# A Nanobody at the Helical Face of a DUF982 Protein

A lone tyrosine stood out on the site examined here, the only aromatic residue on a largely helical face of small alanines and charged side chains. It belonged to a DUF982 domain-containing protein from the Sinorhizobium/Ensifer group, and the binder was a nanobody. All structures and changes in binding came from computational prediction, and none was measured at the bench.

Target sequence: MYEIPWSKPVNINMLDGRCRTVVGPLDAMHCLQSEWPVRDGAYYGCAIRACNAALKRRKRPEDARAAFIAALREAFLTVVPMQEEGHGPRPLE

Starting nanobody, numbered sequentially rather than by an antibody scheme: QVQLQESGGGLVQAGGSLRLSCAASGSIPYNAVMGWYRQAPGKQREFVAISFLDDTDYAGSVKGRFTISRDNAKNTVYLQMNSLEPEDTAVYYCNVIDTEAQYWGQGTQVTVSA

The two are predicted to dock like this:
Amino acid sequence: MYEIPWSKPVNINMLDGRCRTVVGPLDAMHCLQSEWPVRDGAYYGCAIRACNAALKRRKRPEDARAAFIAALREAFLTVVPMQEEGHGPRPLE
Amino acid sequence: QVQLQESGGGLVQAGGSLRLSCAASGSIPYNAVMGWYRQAPGKQREFVAISFLDDTDYAGSVKGRFTISRDNAKNTVYLQMNSLEPEDTAVYYCNVIDTEAQYWGQGTQVTVSA
């Protein structure tokens, strides 16, 4: 299977403090299967099915992204906003 | 801002049926994840049913008795509850998650008498 990048990645603060950038349904599958804190939730199962369906071209990749975000909220993982597209550092945010 | 309002709860005898509705005050994306949870007194909130596009899933304890459905044109999700048992007594909560936020209703009481 090949990755199908989302137009916007999902940035996650993992429970161990790592920032994890998930770029598409294939990467999301790996995250769900290897890094998820609770693997028996309903939204977890929905995200697995949606990402797999997107990889088989039965669902849109952007719809799998929505299901993945729902699973994050079920697991109490924080979605980190993307930084603004700018050049150079910002003094305040 | 989306607000959710559940309705359709009440008192019913075992073996009876109820239909819960959850109406949203605003437009809900077609790919929002919508669902039902319940909480009995002294217990943790428990998953009941989930609807996402053409995908549905149910808690094992309600599978075959409960049916989730949605009407995107009305921004409404439903839970048809058949063959109700006293163990189904709980406050039932509607839940909607989209890419920006999570929303909960205030809940509707379902009481199933023996």

In the starting model, the target's Tyr43 was surrounded by the nanobody's Val33, Tyr37, Ile50, Asn95 and Ile97. CDR1 reached the target's Asp63, CDR2 met Arg49 and Lys59, and CDR3 lay against Arg73. This design served as the first lead.

## D57T and T99G

Per the model, D57T with T99G moved binding upward. In CDR2, Asp57 had only grazed the target's Arg49, whereas Thr57 hydrogen-bonded to it and rested against Ala42. In CDR3, Gly99 gave up threonine's packing with the target's Ala66 and Ile69 and its backbone hydrogen bond to Arg73, but the neighboring Glu100 reached the target's Val79. Glycine may have let the loop settle differently, though neither change was tested alone. The mutant became the current lead.

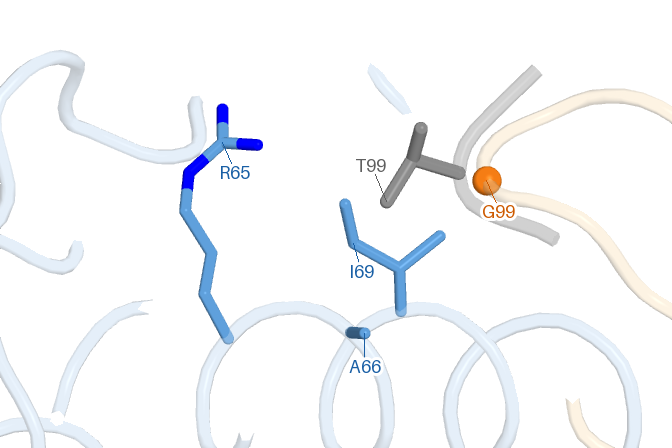
T99G beside the target's Arg65, Ala66 and Ile69, with the old side chain in gray, the new in orange and target residues in blue. Only one of the repeated predictions is pictured each time, with dashes for its possible hydrogen bonds; some don't hold up in repeat predictions, and the text doesn't count them.

## I50Y and F52W

The I50Y/F52W mutant was predicted to bind far less tightly than the current lead. Both CDR2 positions kept their partners and added more: Tyr50 reached the target's Cys46 and hydrogen-bonded to Arg49, while Trp52 extended to Ala50. The contacts did not explain the loss, although two enlarged side chains may have fitted poorly against the helices.

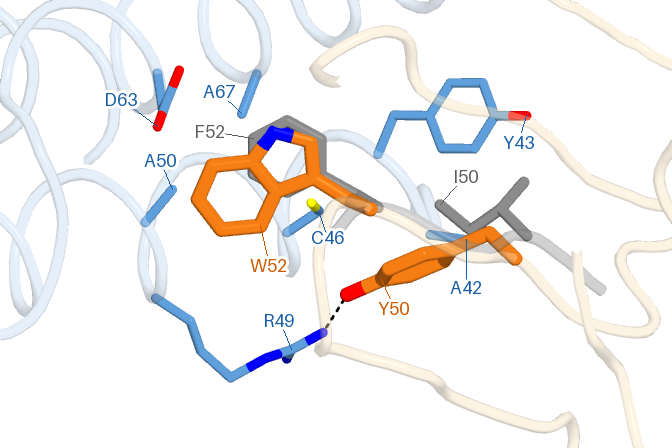
I50Y and F52W among the target's Ala42, Tyr43, Cys46, Arg49, Ala50, Asp63 and Ala67.

## D55Q and A101E

Introducing D55Q and A101E sharply lowered the predicted affinity, and the model could not place the nanobody reliably. Asp55 in CDR2 had formed a salt bridge with the target's Arg49, which neutral glutamine could not reproduce. Ala101 in CDR3 had merely brushed the target's Arg73. The missing bridge was a plausible cause, but Glu101 may have contributed.

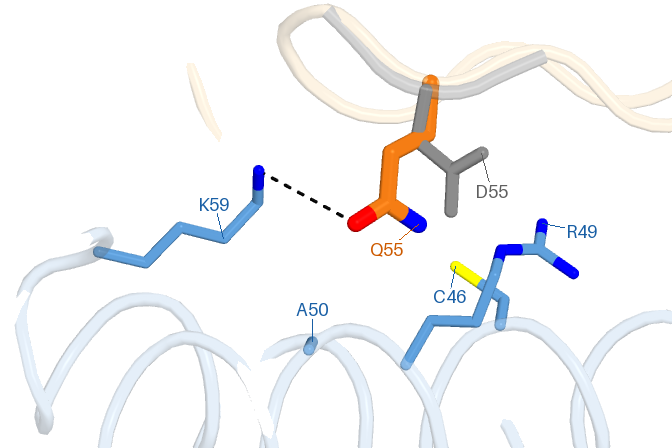
D55Q near the target's Cys46, Arg49, Ala50 and Lys59.

## Y30S and Q102E

Modelled binding rose after Y30S and Q102E. Tyr30 in CDR1 had hydrogen-bonded to the target's Arg60 and Asp63, and Ser30 found no lasting partner. In CDR3, Glu102 lay against the target's Arg73 as glutamine had, and added a salt bridge. Supplying a complementary charge without changing shape probably helped, and the tyrosine appeared dispensable. Both changes entered the current lead.

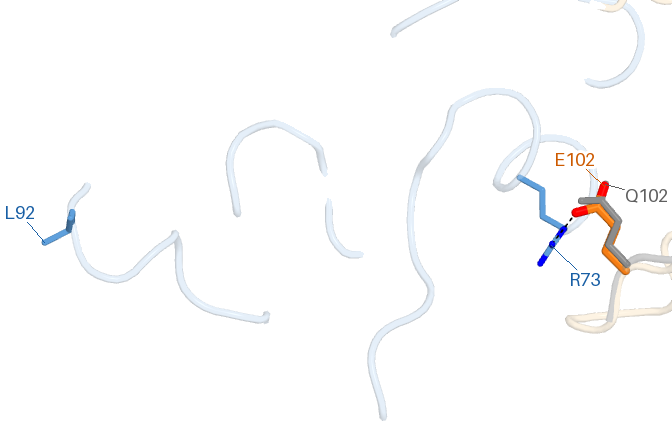
Q102E with the target's Arg73 and Leu92.

## F52V and I97P

The computed complex with the F52V/I97P mutant was much weaker than that of the current lead, and its geometry was uncertain. Phe52 had covered the target's Cys46, Ala50, Asp63 and Ala67, and Ile97 in CDR3 had spanned Tyr43, Ala70 and Arg73. Valine offered less surface and proline constrained the backbone, so either could have undermined the hydrophobic center.

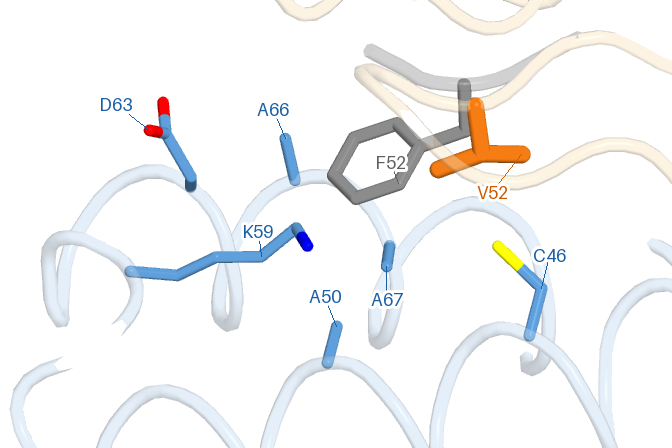
F52V, laid onto the earlier design's pose, with the target's Cys46, Ala50, Asp63 and Ala67.

## N31L and L53I

Introducing N31L and L53I greatly reduced the predicted affinity and left no dependable binding mode. Asn31 in CDR1 had hydrogen-bonded to the target's Asp63 and touched Ala66, while Leu53 in CDR2 had leaned on Lys59 and Asp63. A leucine side chain could not supply that hydrogen bond, and isoleucine's branch near the backbone may have altered the packing.

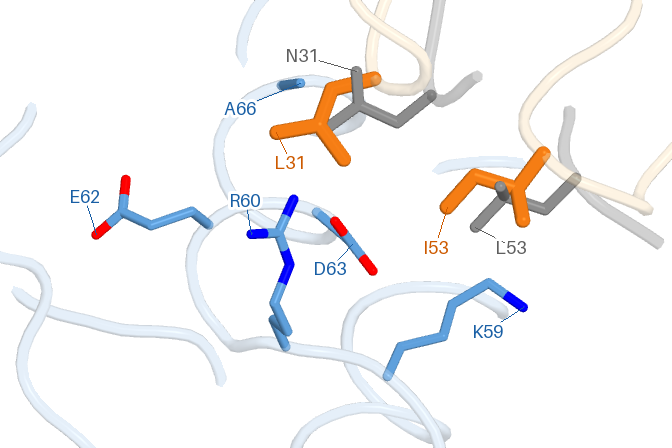
N31L and L53I near the target's Lys59, Asp63 and Ala66.

## T57D and G99T

Per the model, T57D with G99T, which restored two starting residues, moved binding downward. Asp57 lost threonine's hydrogen bond to the target's Arg49 and most of its contact with Ala42. Thr99 returned to the target's Ala66 and Ile69, and the nanobody's Asn95 regained a hydrogen bond to Tyr43, but its Glu100 left Val79. The reversal supported Thr57 and Gly99 as a pair, and both stayed in the lead.

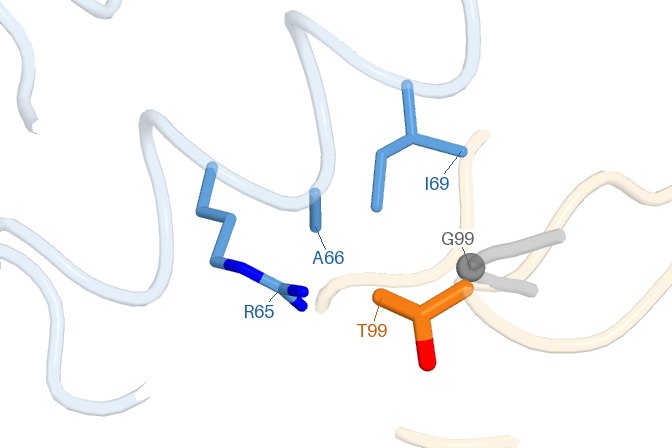
G99T beside the target's Arg65, Ala66 and Ile69, with the old binder laid onto the new pose.

## D55I and G99Y

The D55I/G99Y mutant was expected to bind far more weakly than the current lead, and no trustworthy arrangement emerged. Isoleucine removed the charge that had paired with the target's Arg49. Tyrosine put a large ring where glycine had just skimmed the target's Ile69 and Arg73, possibly crowding the loop.

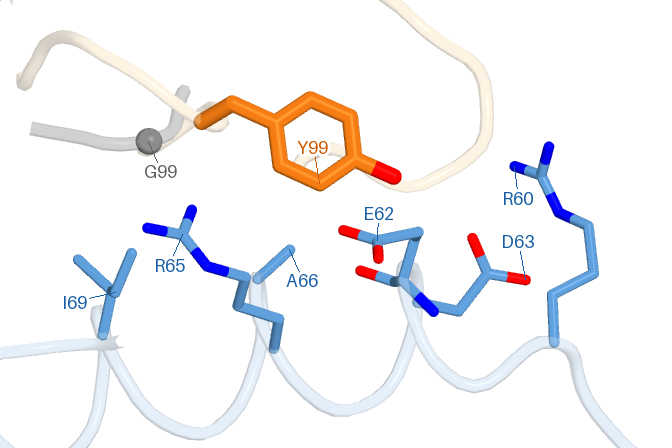
G99Y near the target's Glu62, Arg65, Ala66 and Ile69.

## L53N and D55V

Introducing L53N and D55V cut the predicted affinity steeply, again without a credible placement. Asparagine replaced the nonpolar surface that had lain against the target's Lys59 and Asp63, and valine could not pair with Arg49. The common thread among the mutants at position 55 suggested a need for its negative charge.

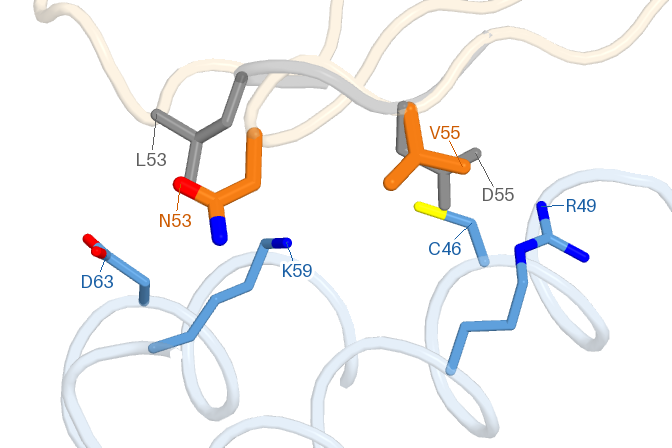
L53N and D55V, laid onto the earlier design's pose, with the target's Cys46, Arg49, Lys59 and Asp63.

## F52Q and T57I

Modelled binding fell after F52Q and T57I. Gln52 exchanged the ring's broad packing for hydrogen bonds to the target's Lys59 and the backbone of Asp63. Ile57 spread over the target's Ala42, Gly45, Cys46 and Arg49 but lacked threonine's hydrogen bond, and the nanobody's Asp54 lost its salt bridge to Lys59. The new contacts apparently did not repay these losses.

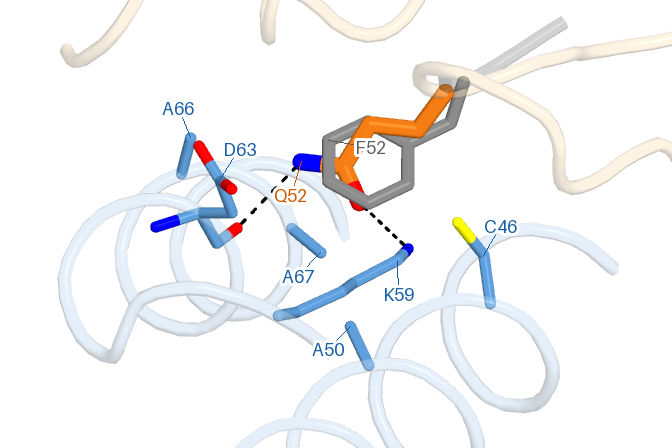
F52Q among the target's Cys46, Ala50, Lys59, Asp63 and Ala67.

## T57S and G99D

The T57S/G99D mutant was predicted to form a much weaker complex than the current lead. Ser57 kept the hydrogen bond to the target's Arg49 but, lacking a methyl group, lost Ala42. Asp99 formed a salt bridge with the target's Arg65 and touched Ile69, while the nanobody's Leu53 parted from Lys59 and its Glu100 from Val79. The new bridge may have come at the expense of the surrounding fit.

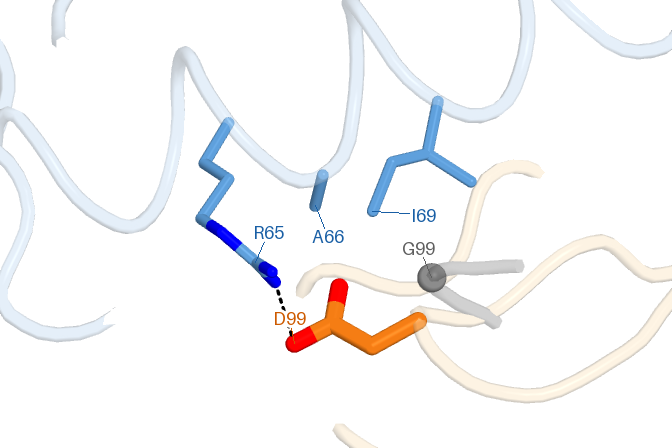
G99D beside the target's Arg65, Ala66 and Ile69, with the old binder laid onto the new pose.

## N31M and I50M

Introducing N31M and I50M markedly lowered the computed affinity. Met31 touched the target's Asp63 without asparagine's hydrogen bond or its contact with Ala66. Met50 stayed beside the target's Tyr43 but traded Ala42 for Cys46, and the nanobody's Leu53 lost Lys59. Flexible methionines seemed poor substitutes for a short polar group and a compact branched one.

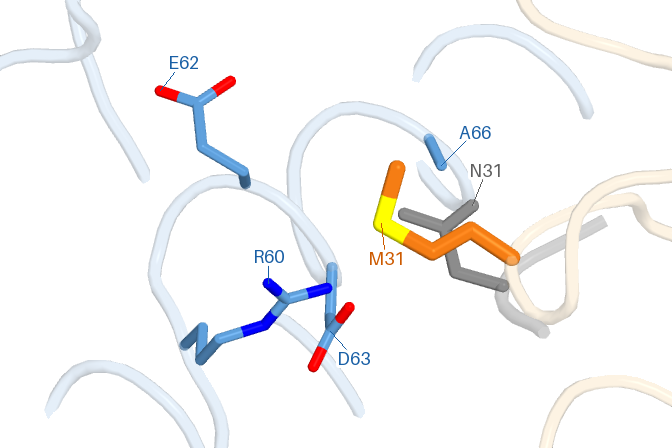
N31M near the target's Arg60, Glu62, Asp63 and Ala66.

## L53E and G99Q

Per the model, L53E with G99Q moved binding far downward. Glu53 formed a salt bridge with the target's Lys59, but sat close to the like charge of Asp63, and the nanobody's Asp54 lost its own bridge to that lysine. Gln99 hydrogen-bonded to the target's Arg65 and met Ala66 and Ile69, while the nanobody's Glu100 again left Val79. Repulsion and displaced contacts probably outweighed the gains.

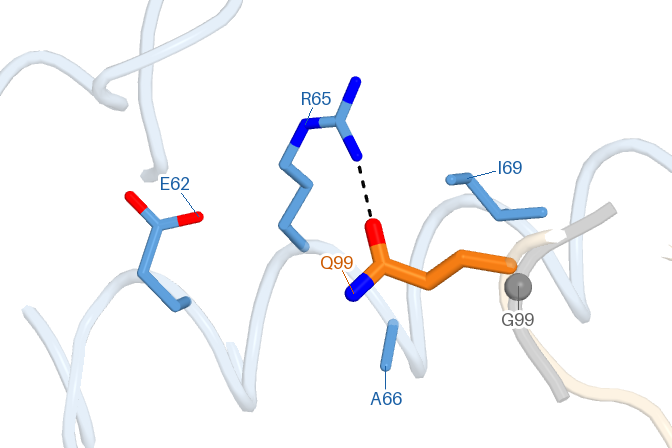
G99Q beside the target's Glu62, Arg65, Ala66 and Ile69.

## P29S and E100Y

The P29S/E100Y mutant was predicted to bind more tightly than the current lead. Neither proline nor serine at position 29 in CDR1 held a persistent contact. Glu100 had touched the target's Val79 and made a backbone hydrogen bond to Arg73. Tyr100 gave up that bond, lay against Ile69 and Val79, and hydrogen-bonded to Arg65. A ring with a polar tip suited this mixed surface and was the likelier contributor, though an indirect effect of Ser29 remained possible. This mutant became the current lead.

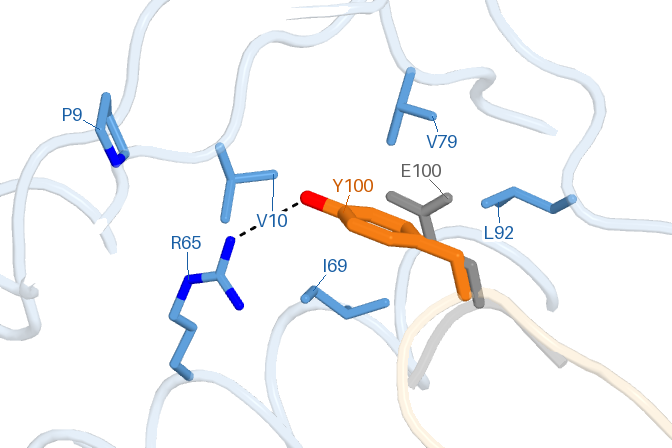
E100Y with the target's Pro9, Val10, Arg65, Ile69 and Val79.

## F52E and N95Q

Introducing F52E and N95Q severely lowered the predicted affinity and left the docking unresolved. Glutamate put a negative charge where Phe52 had covered the target's Cys46, Ala50 and Ala67 and met Lys59 and the acidic Asp63, probably an unfavorable setting. Asn95 in CDR3 had only skirted the target's Tyr43, and the effect of lengthening it could not be separated.

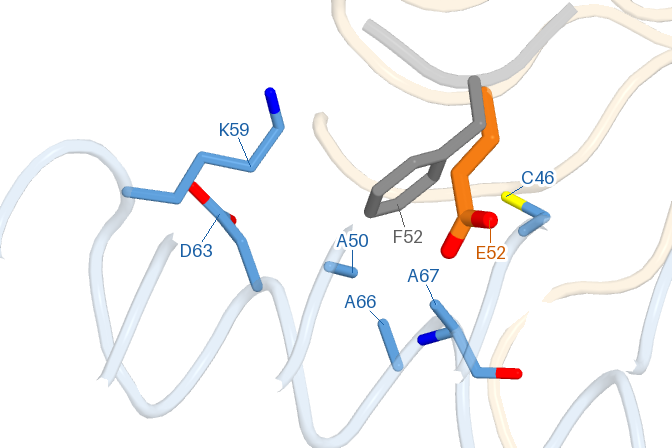
F52E, laid onto the earlier design's pose, with the target's Cys46, Ala50, Lys59, Asp63 and Ala67.

## N31H and D55W

Modelled binding dropped steeply after N31H and D55W. His31 hydrogen-bonded to the target's Arg60 and Asp63 but left Ala66. Trp55 replaced the salt bridge with packing across the target's Arg49, Ala50, Ala53 and Lys59. The nanobody's Tyr37 also lost its hydrogen bond to Tyr43, and its Thr57 lost Ala42, suggesting that the added bulk disturbed the wider interface.

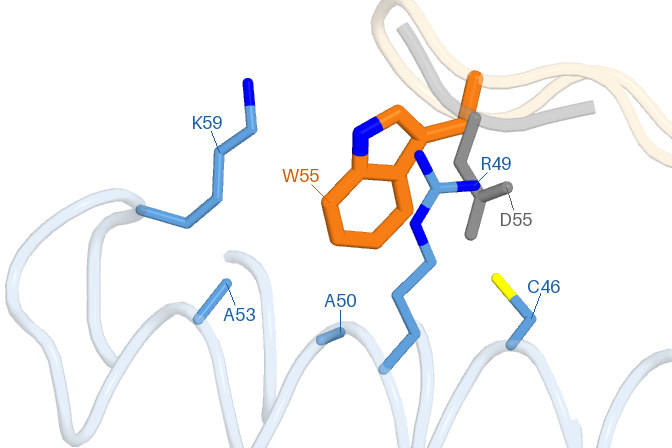
D55W against the target's Cys46, Arg49, Ala50, Ala53 and Lys59.

## L53D and D54E

The L53D/D54E mutant was expected to bind far less tightly than the current lead. Asp53 took over the salt bridge with the target's Lys59, leaving the longer Glu54 without a stable partner. The nanobody shifted, its Asn31 losing the target's Asp63 and Ala66 and its Val33 moving from Tyr43 to Ala66. Relocating the charge apparently upset contacts well beyond CDR2.

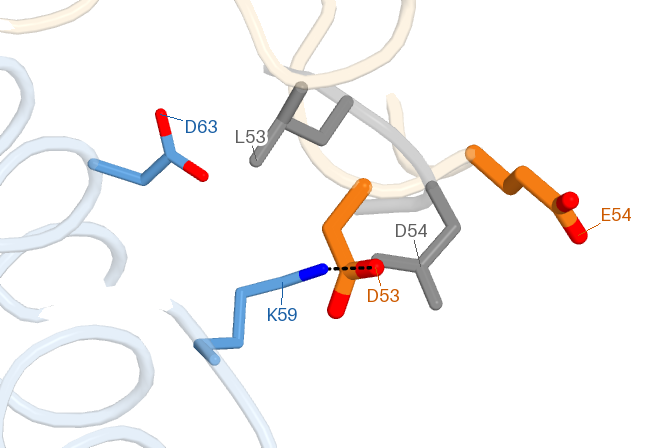
L53D and D54E with the target's Lys59 and Asp63.

## The final design

The best design carried P29S, Y30S, D57T, T99G, E100Y and Q102E. It was predicted to bind far better than the starting nanobody, with a confidently modelled interface.

Final sequence: QVQLQESGGGLVQAGGSLRLSCAASGSISSNAVMGWYRQAPGKQREFVAISFLDDTTYAGSVKGRFTISRDNAKNTVYLQMNSLEPEDTAVYYCNVIDGYAEYWGQGTQVTVSA

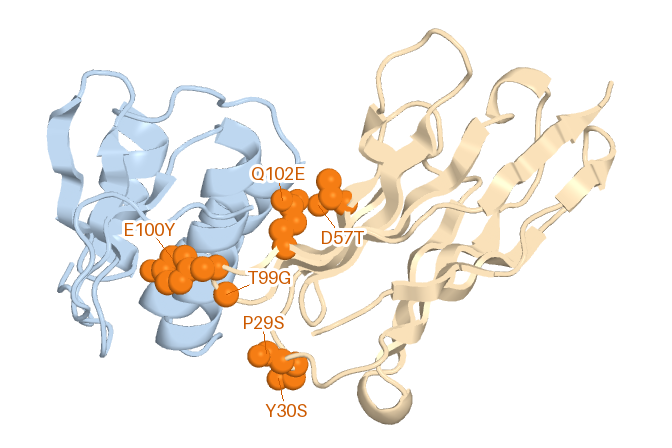
The whole final complex, with the target in pale blue, the binder in pale orange and side chains that differ from the start as orange spheres.

## What the target wanted from a binder

The predictions favored a snug hydrophobic center. The nanobody's Val33, Tyr37, Ile50 and Ile97 enclosed the target's Tyr43, with Tyr37 adding a hydrogen bond, while Phe47 covered Ala42. The binder's Phe52 lay across the target's Cys46, Ala50 and Ala67, with Leu53 alongside against Lys59 and Asp63.

Around that center, they favored acidic binder residues facing basic target residues: Asp54 for Lys59, Asp55 for Arg49 and Glu102 for Arg73. Short polar side chains suited positions 31 and 57, with asparagine engaging the target's Asp63 and threonine both Arg49 and Ala42. In CDR3, glycine at 99 followed by tyrosine at 100 suited the target's Arg65, Ile69 and Val79.

The predictions disfavored mutants that removed the charge at 55, enlarged positions 50 and 52, made 52 smaller or polar, put an acid at 53 near the target's Asp63, or gave 99 a side chain. Because changes always came in pairs, these single-position preferences remained inferences. Added contacts often accompanied weaker predicted binding, so a new interaction was best judged alongside what it displaced.